The surface that this binder covers on YojE, a protein from Bacillaceae, is formed mostly by helices. Phenylalanine, methionine and isoleucine side chains make a hydrophobic patch there, with charged and polar residues around it. The binder is a 92-residue miniprotein that lays its third and fourth helices across the patch.

The target sequence is: MSFDRSLLDAYRNLWSNRSLEASSDEMKTLCDAIERDLRDEHTHPRLRKKPEQKFFSAMKRISASGLSDQEKAALMDLHIKVAEERIVLT

The starting binder is: SALREYVKHMEKFYEELEKNRDSLTYEQAEKLLNELEEKLRKIAEKYGPRAEAQFDFIMRWFYLALAIFKTEGADGFIELVKILLDIMKAMQ

The predicted pose of the binder on its target:
């Protein structure tokens, strides 16, 4: 199993009620999913939380999970990269 | 190692935040973070490119945490600092 697939699987394990359709590009699938969560795109547009609040919620979810410390660090790093590259927070 | 030195300074930073949790303002948190940044920059310069990458990651995390202070208050900020500190301690 590739690193990208393992990390995508770790991300899937954070969610009990979401599924992610795997594309041939696991990293793209993962980064797109993180961006959708940070933009609160599963919520009606009028009710969406700010990306800062979603980032905080994601970090708490990762921290509280049963993932290994290496998986947690990798997912947290990727969330920061997505936030900086695709979403204006600060 | 750079990681061990970062953790030492981050632990002291966290302890100062906790001591002042009830009175901590955004401006005070920002001032303490700027002071930490200067200490960690010296460590990064001492150890070279890998330590510099770690420094950049830590500071990006903490400045994102500072942005959250505006909505989640001191408690949210301190919780994010603790989350990163705990991960880095486990990686030592």
């Amino acid at each position: 199993m590739s690193f990208d697939r393992s990390l995508l699987d770790a991300y899937r394990n954070l969610w009990s009620n979401r599924s992610l359709e795997a594309s041939s590009d696991e990293m793209k699938t993962l980064c797109d999913a993180i961006e959708r969560d940070l933009r609160d795109e599963h919520t009606h547009p009028r009710l969406r939380k700010k990306p800062e609040q979603k980032f905080f919620s994601a970090m708490k979810r990762i921290s509280a999970s049963g993932l290994s410390d290496q998986e947690k660090a990798a997912l947290m790093d990727l969330h920061i990269k997505v936030a900086e590259e695709r979403i204006v927070l600060t | 190692s750079a990681l061990r030195e970062y953790v030492k300074h981050m632990e002291k930073f966290y302890e100062e935040l906790e001591k002042n949790r009830d009175s901590l303002t955004y401006e005070q948190a920002e001032k303490l973070l700027n002071e930490l940044e200067e200490k960690l920059r010296k460590i990064a310069e001492k150890y070279g490119p890998r330590a510099e990458a770690q420094f950049d990651f830590i500071m990006r995390w903490f400045y994102l945490a500072l942005a959250i202070f505006k909505t989640e208050g001191a408690d949210g900020f301190i919780e994010l600092v603790k989350i990163l500190l705990d991960i880095m301690k486990a990686m030592q």

However plausible they seem, all structures and binding effects here are computed, not measured. Each design is compared with the working design, the best so far, and every substitution is in the binder.

The first substitution, I68K, replaces a helix 3 isoleucine that rests against the target's E52 and F55. With I68K in place, predicted binding falls sharply, and the complex cannot be modelled reliably. The likely cost is putting a charge, which prefers water, where a nonpolar side chain covered an aromatic ring.

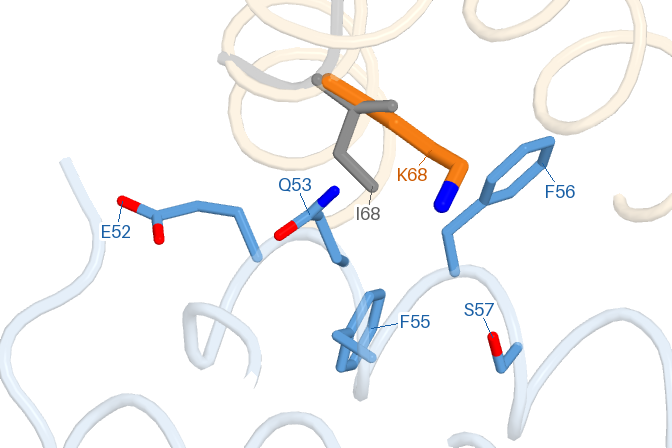
I68K laid onto the earlier design's pose, with the old side chain gray, the new one orange, and target residues including E52, F55 and F56 blue. Only one of the repeated predictions is pictured each time, with dashes for its possible hydrogen bonds; the text goes by what most predictions agree on, which may be fewer bonds.

A90P changes an alanine near the end of helix 4 that only grazes the target's D69. Checked in silico, it looks like a wash, so alanine stays. Proline makes the same faint contact. It usually disrupts helices, but so near the chain's end there may be little to disrupt.

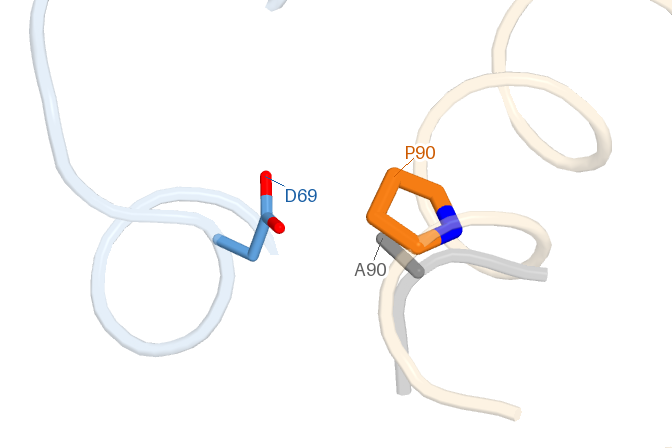
A90P beside target D69.

I83H alters a helix 4 isoleucine lying against the target's K60, S63 and M76. The predicted grip of this variant loosens greatly, and no dependable bound arrangement emerges. Histidine's flat, polar ring is probably a poor stand-in for a branched hydrocarbon next to methionine.

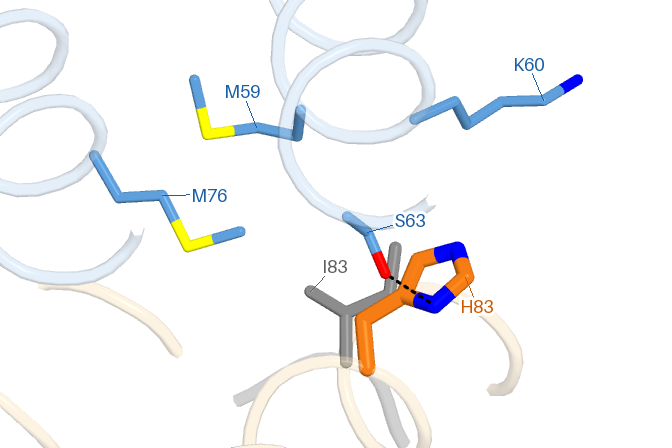
I83H among target M59, K60, S63 and M76.

L64D puts aspartate in place of a helix 3 leucine that meets the target's F55 and I80. With L64D in place, computed binding drops steeply, and the binder's position becomes uncertain. Burying a carboxylate among hydrophobic groups strips away its water and offers nothing in return, which may well be the problem here.

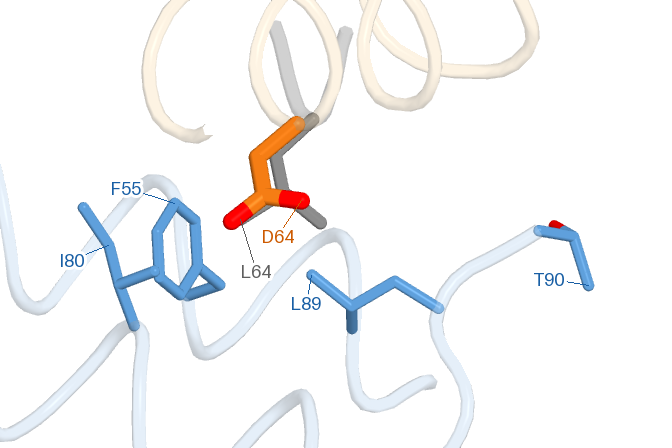
L64D with target F55, I80, L89 and T90.

A90G removes the methyl group of the alanine that brushes the target's D69. In silico this looks like an upgrade, and A90G enters the working design. Glycine also hardly reaches D69, so the contacts do not explain the gain. Extra room or flexibility at the helix end is one possibility.

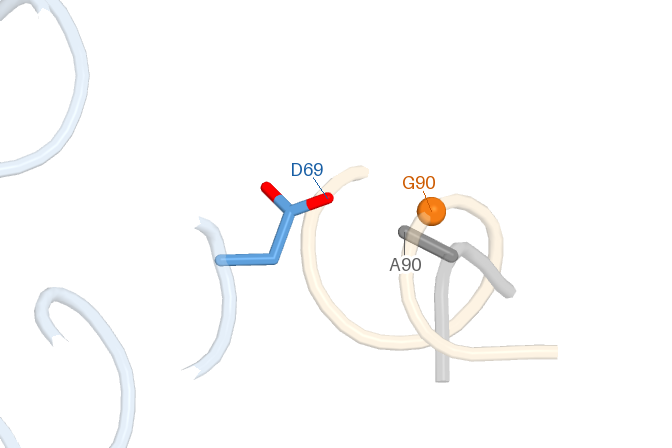
A90G beside target D69.

E72W replaces a helix 3 glutamate that leans on the target's F56. The modelled grip loosens. Tryptophan keeps that contact and adds the target's Q53, but the binder's I68 loses touch with the target's E52. The bulky ring may disturb its neighbours, a reminder that a new contact need not be a net gain.

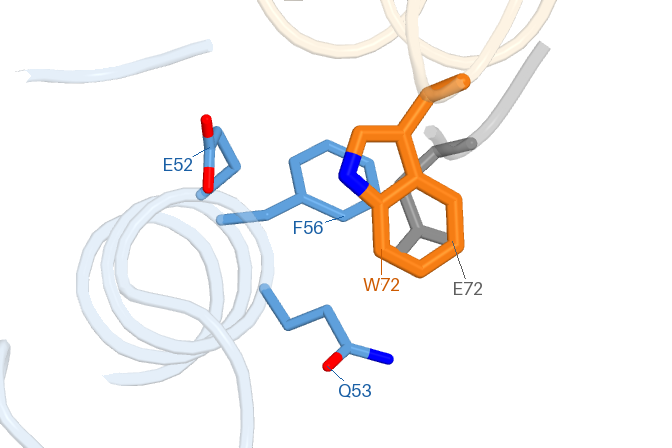
E72W with target E52, Q53 and F56.

L80K changes a helix 4 leucine seated on the target's F56 and M59. With lysine in place, predicted binding falls a long way, and there is no trustworthy model of the complex to inspect. As at binder position 68, a charge probably lands on a surface that cannot compensate for it.

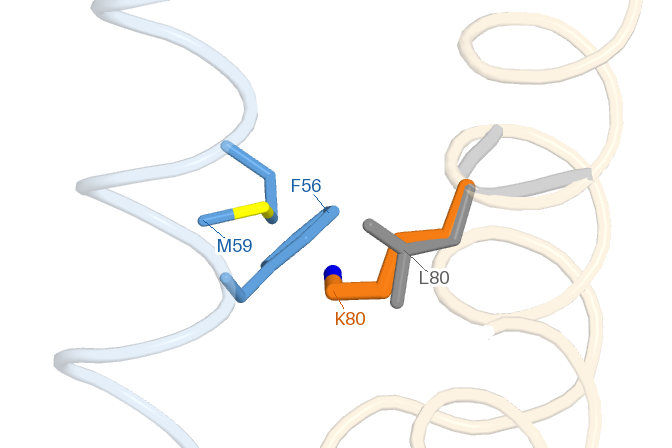
L80K laid onto the earlier design's pose, near target F56 and M59.

E72R reverses the charge of the glutamate that lies against the target's F56. The computed check suggests a downgrade, and glutamate stays. Arginine still touches F56, so the contacts give no clear reason. A positive charge may be less welcome in the neighbourhood of the target's K50.

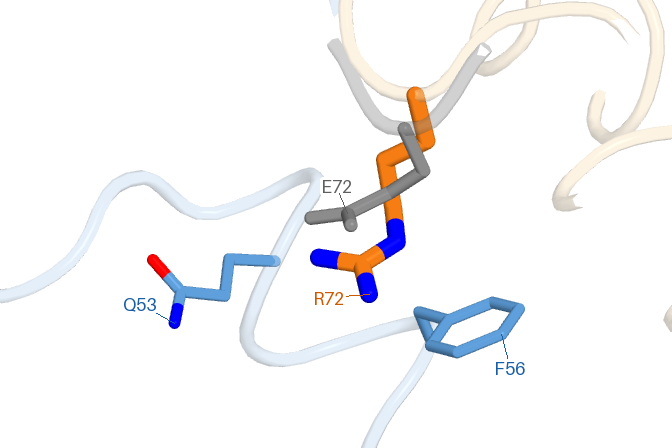
E72R with target Q53 and F56.

I87V trims one carbon from a helix 4 isoleucine that contacts the target's K72 and M76. The predicted grip tightens, and I87V joins A90G in the working design. Valine keeps those partners and adds the target's D69 and A73. Elsewhere, the binder's T71, I83 and L84 now reach the target's E52, M59 and M76, respectively. When a smaller residue brings contacts at distant positions, a reasonable inference is that the whole binder has settled closer.

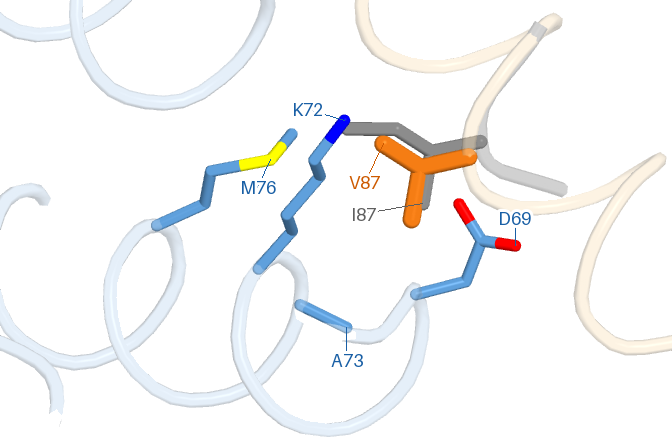
I87V among target D69, K72, A73 and M76.

L80V shortens the leucine that spans the target's F56 and M59. With L80V in place, modelled binding falls. Valine holds F56 but misses M59. The binder's I68 picks up the target's F56, yet I68 and T71 both lose the target's E52, and the binder's V87 loses the target's D69. Leucine's reach seems to matter at this position.

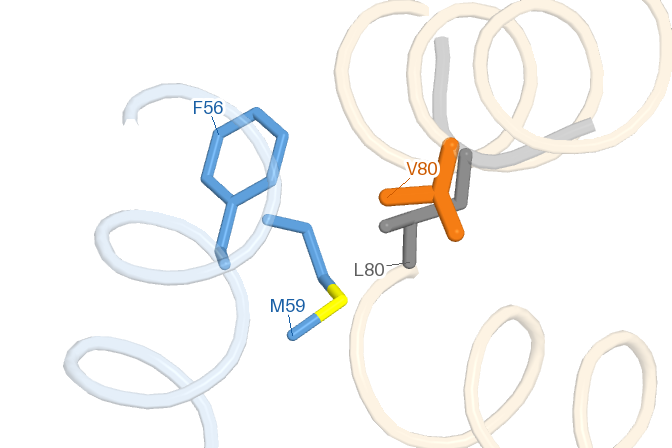
L80V with target F56 and M59.

G76V adds a side chain to a helix 4 glycine that scarcely meets the target's F56. Checked computationally, it looks like an upgrade, and G76V is carried forward with A90G and I87V. Valine now sits against the F56 ring, plausibly filling a gap. The binder's W61 gains the target's F55, while the binder's E72 leaves F56 for the target's E52 and a salt bridge with its K50. The binder's T71 gives up its contact with E52.

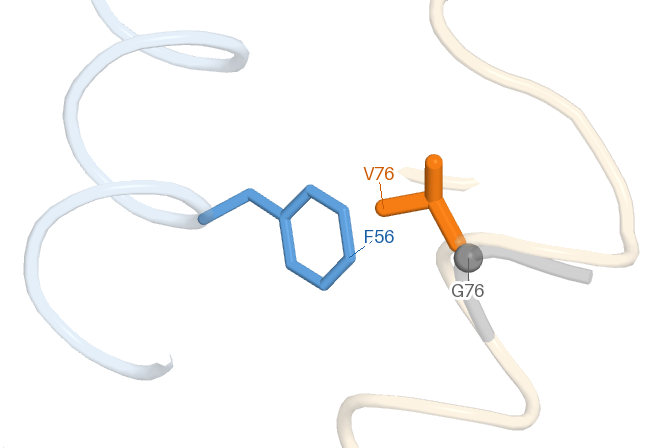
G76V beside target F56.

L80W enlarges the leucine that, in the current working design, touches the target's F55, F56 and M59. The computed grip loosens markedly. Tryptophan keeps the phenylalanines but loses M59. The binder's W61 and I68 also come off the target's F55, and its E72 comes off the target's E52. The ring probably wedges the surfaces apart. Together with lysine and valine, this suggests a site that selects for shape as well as hydrophobicity.

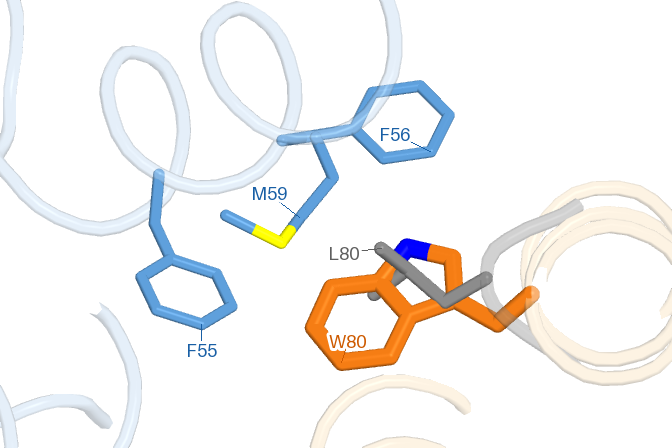
L80W with target F55, F56 and M59.

L64I moves the branch point of the leucine that now contacts the target's F55, I80 and L89. With L64I in place, predicted binding stays about level, and leucine is kept. Isoleucine loses L89 but still covers F55 and I80. Set beside the aspartate result, this implies that nonpolar cover matters more here than exact branching.

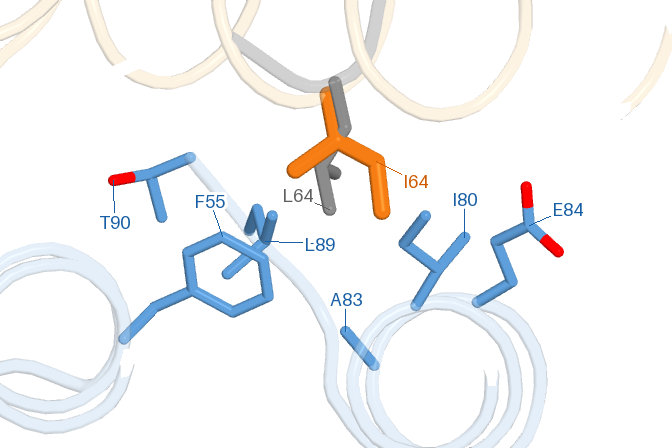
L64I among target residues including F55, I80 and L89.

G90Y puts tyrosine at the glycine that lies just within reach of the target's D69. In silico it looks like a severe downgrade. Tyrosine itself only skims D69, while the binder's V87 loses that residue and its F57 loses the target's M76. A large ring may shift the binder, which would fit glycine faring best here and the compact alanine and proline faring alike.

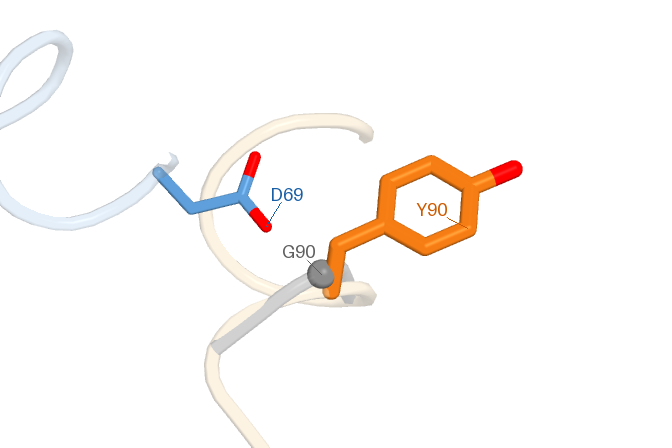
G90Y beside target D69.

M91L exchanges a helix 4 methionine that rests on the target's D69, Q70 and A73. The modelled grip neither tightens nor loosens appreciably, so methionine remains. Leucine keeps D69 and Q70 and lets go of A73, a contact that appears dispensable at this edge of the interface.

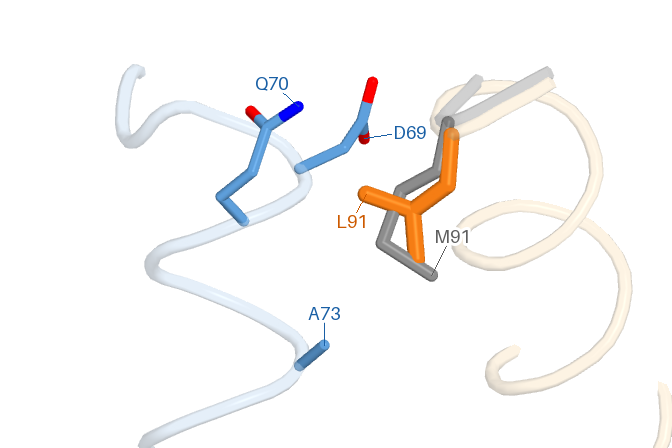
M91L with target D69, Q70 and A73.

E72L removes the charge of the glutamate that now pairs with the target's K50 and touches its E52. With leucine in place, computed binding holds about steady, and the working design keeps glutamate. The salt bridge goes, but leucine stays against E52 and the binder's T71 regains it. Perhaps that packing offsets the loss, or the bridge contributes little, as is common for ion pairs exposed to water.

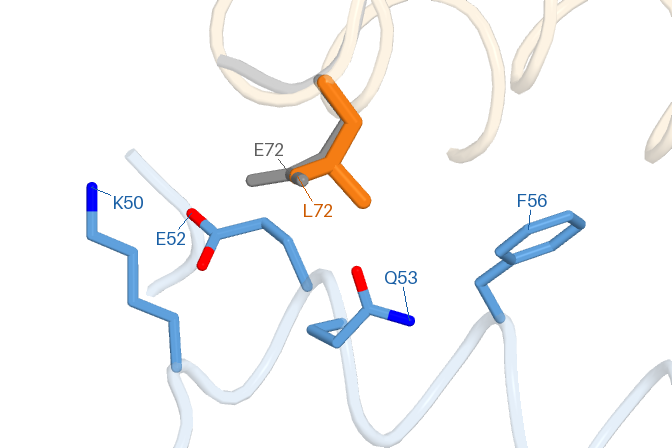
E72L with target K50, E52, Q53 and F56.

R60Y replaces a helix 3 arginine that forms salt bridges with the target's D77 and E84 and lies across its I80, close to the like charge of its K81. The in silico check points to a large downgrade. Tyrosine manages only a glancing contact with E84, and the binder's F57 and W61 lose the target's M76 and F55, respectively. A rigid, neutral ring presumably cannot match arginine's charge and flexible reach.

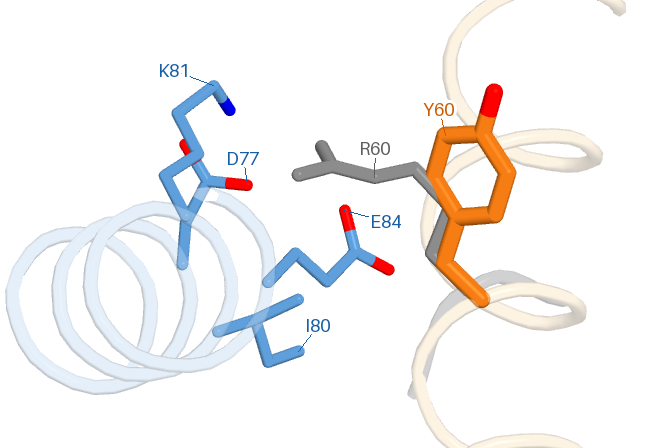
R60Y with target D77, I80, K81 and E84.

R60V puts a small hydrophobic residue in place of the same arginine, the partner of the target's D77, I80 and E84. The predicted grip loosens. Valine forms no salt bridge and only brushes I80 and E84, and the binder's F57 slips off the target's M76 and I80. Both substitutions suggest that pairing with the acidic residues outweighs any repulsion from the target's K81.

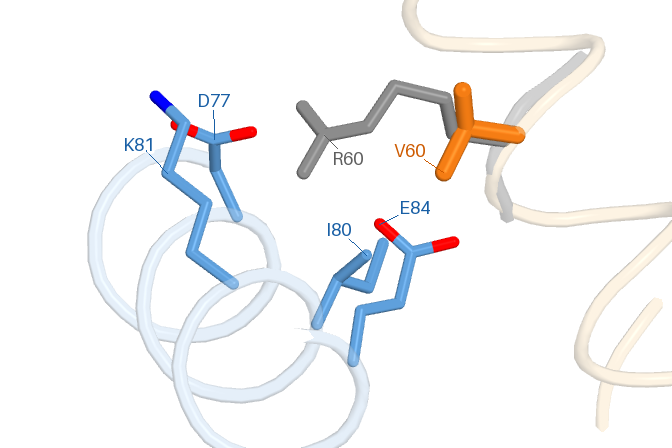
R60V with target D77, I80, K81 and E84.

The best design in the series is A90G+I87V+G76V. It is predicted to bind far better than the start, and its interface is modelled with confidence.

Its sequence is: SALREYVKHMEKFYEELEKNRDSLTYEQAEKLLNELEEKLRKIAEKYGPRAEAQFDFIMRWFYLALAIFKTEGADVFIELVKILLDVMKGMQ

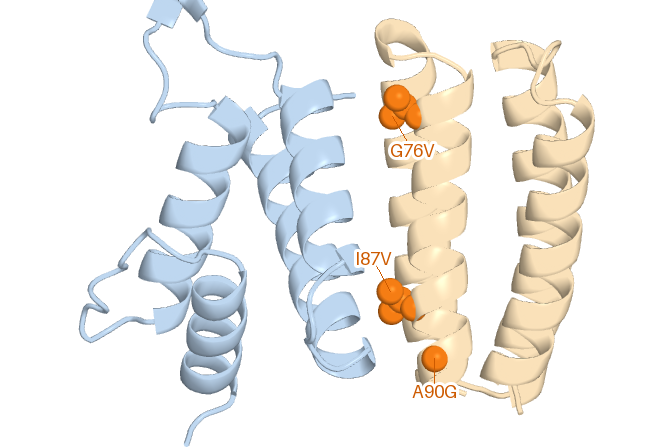
The whole final complex, with the target pale blue, the binder pale orange, and the changes G76V, I87V and A90G shown as orange spheres.

Against this target, the predictions favor a close-fitting nonpolar face over YojE's F55, F56, M59, M76 and I80. On the binder, L64, I68, L80 and I83 carry that face, alongside F57 and W61, whose roles are inferred from contacts alone. Binder position 80 does best with leucine among the residues tried, whereas 64 accepts leucine or isoleucine. Valine is favored at 76 and 87, glycine at 90, and arginine at 60, where it can pair with the target's D77 and E84. At the rim, binder position 72 takes glutamate or leucine, and 91 takes methionine or leucine.

The predictions argue against charged or polar side chains at binder positions 64, 68, 80 and 83, a shorter or much larger residue at 80, tryptophan or arginine at 72, a bulky ring at 90, and giving up the long, positively charged side chain at 60.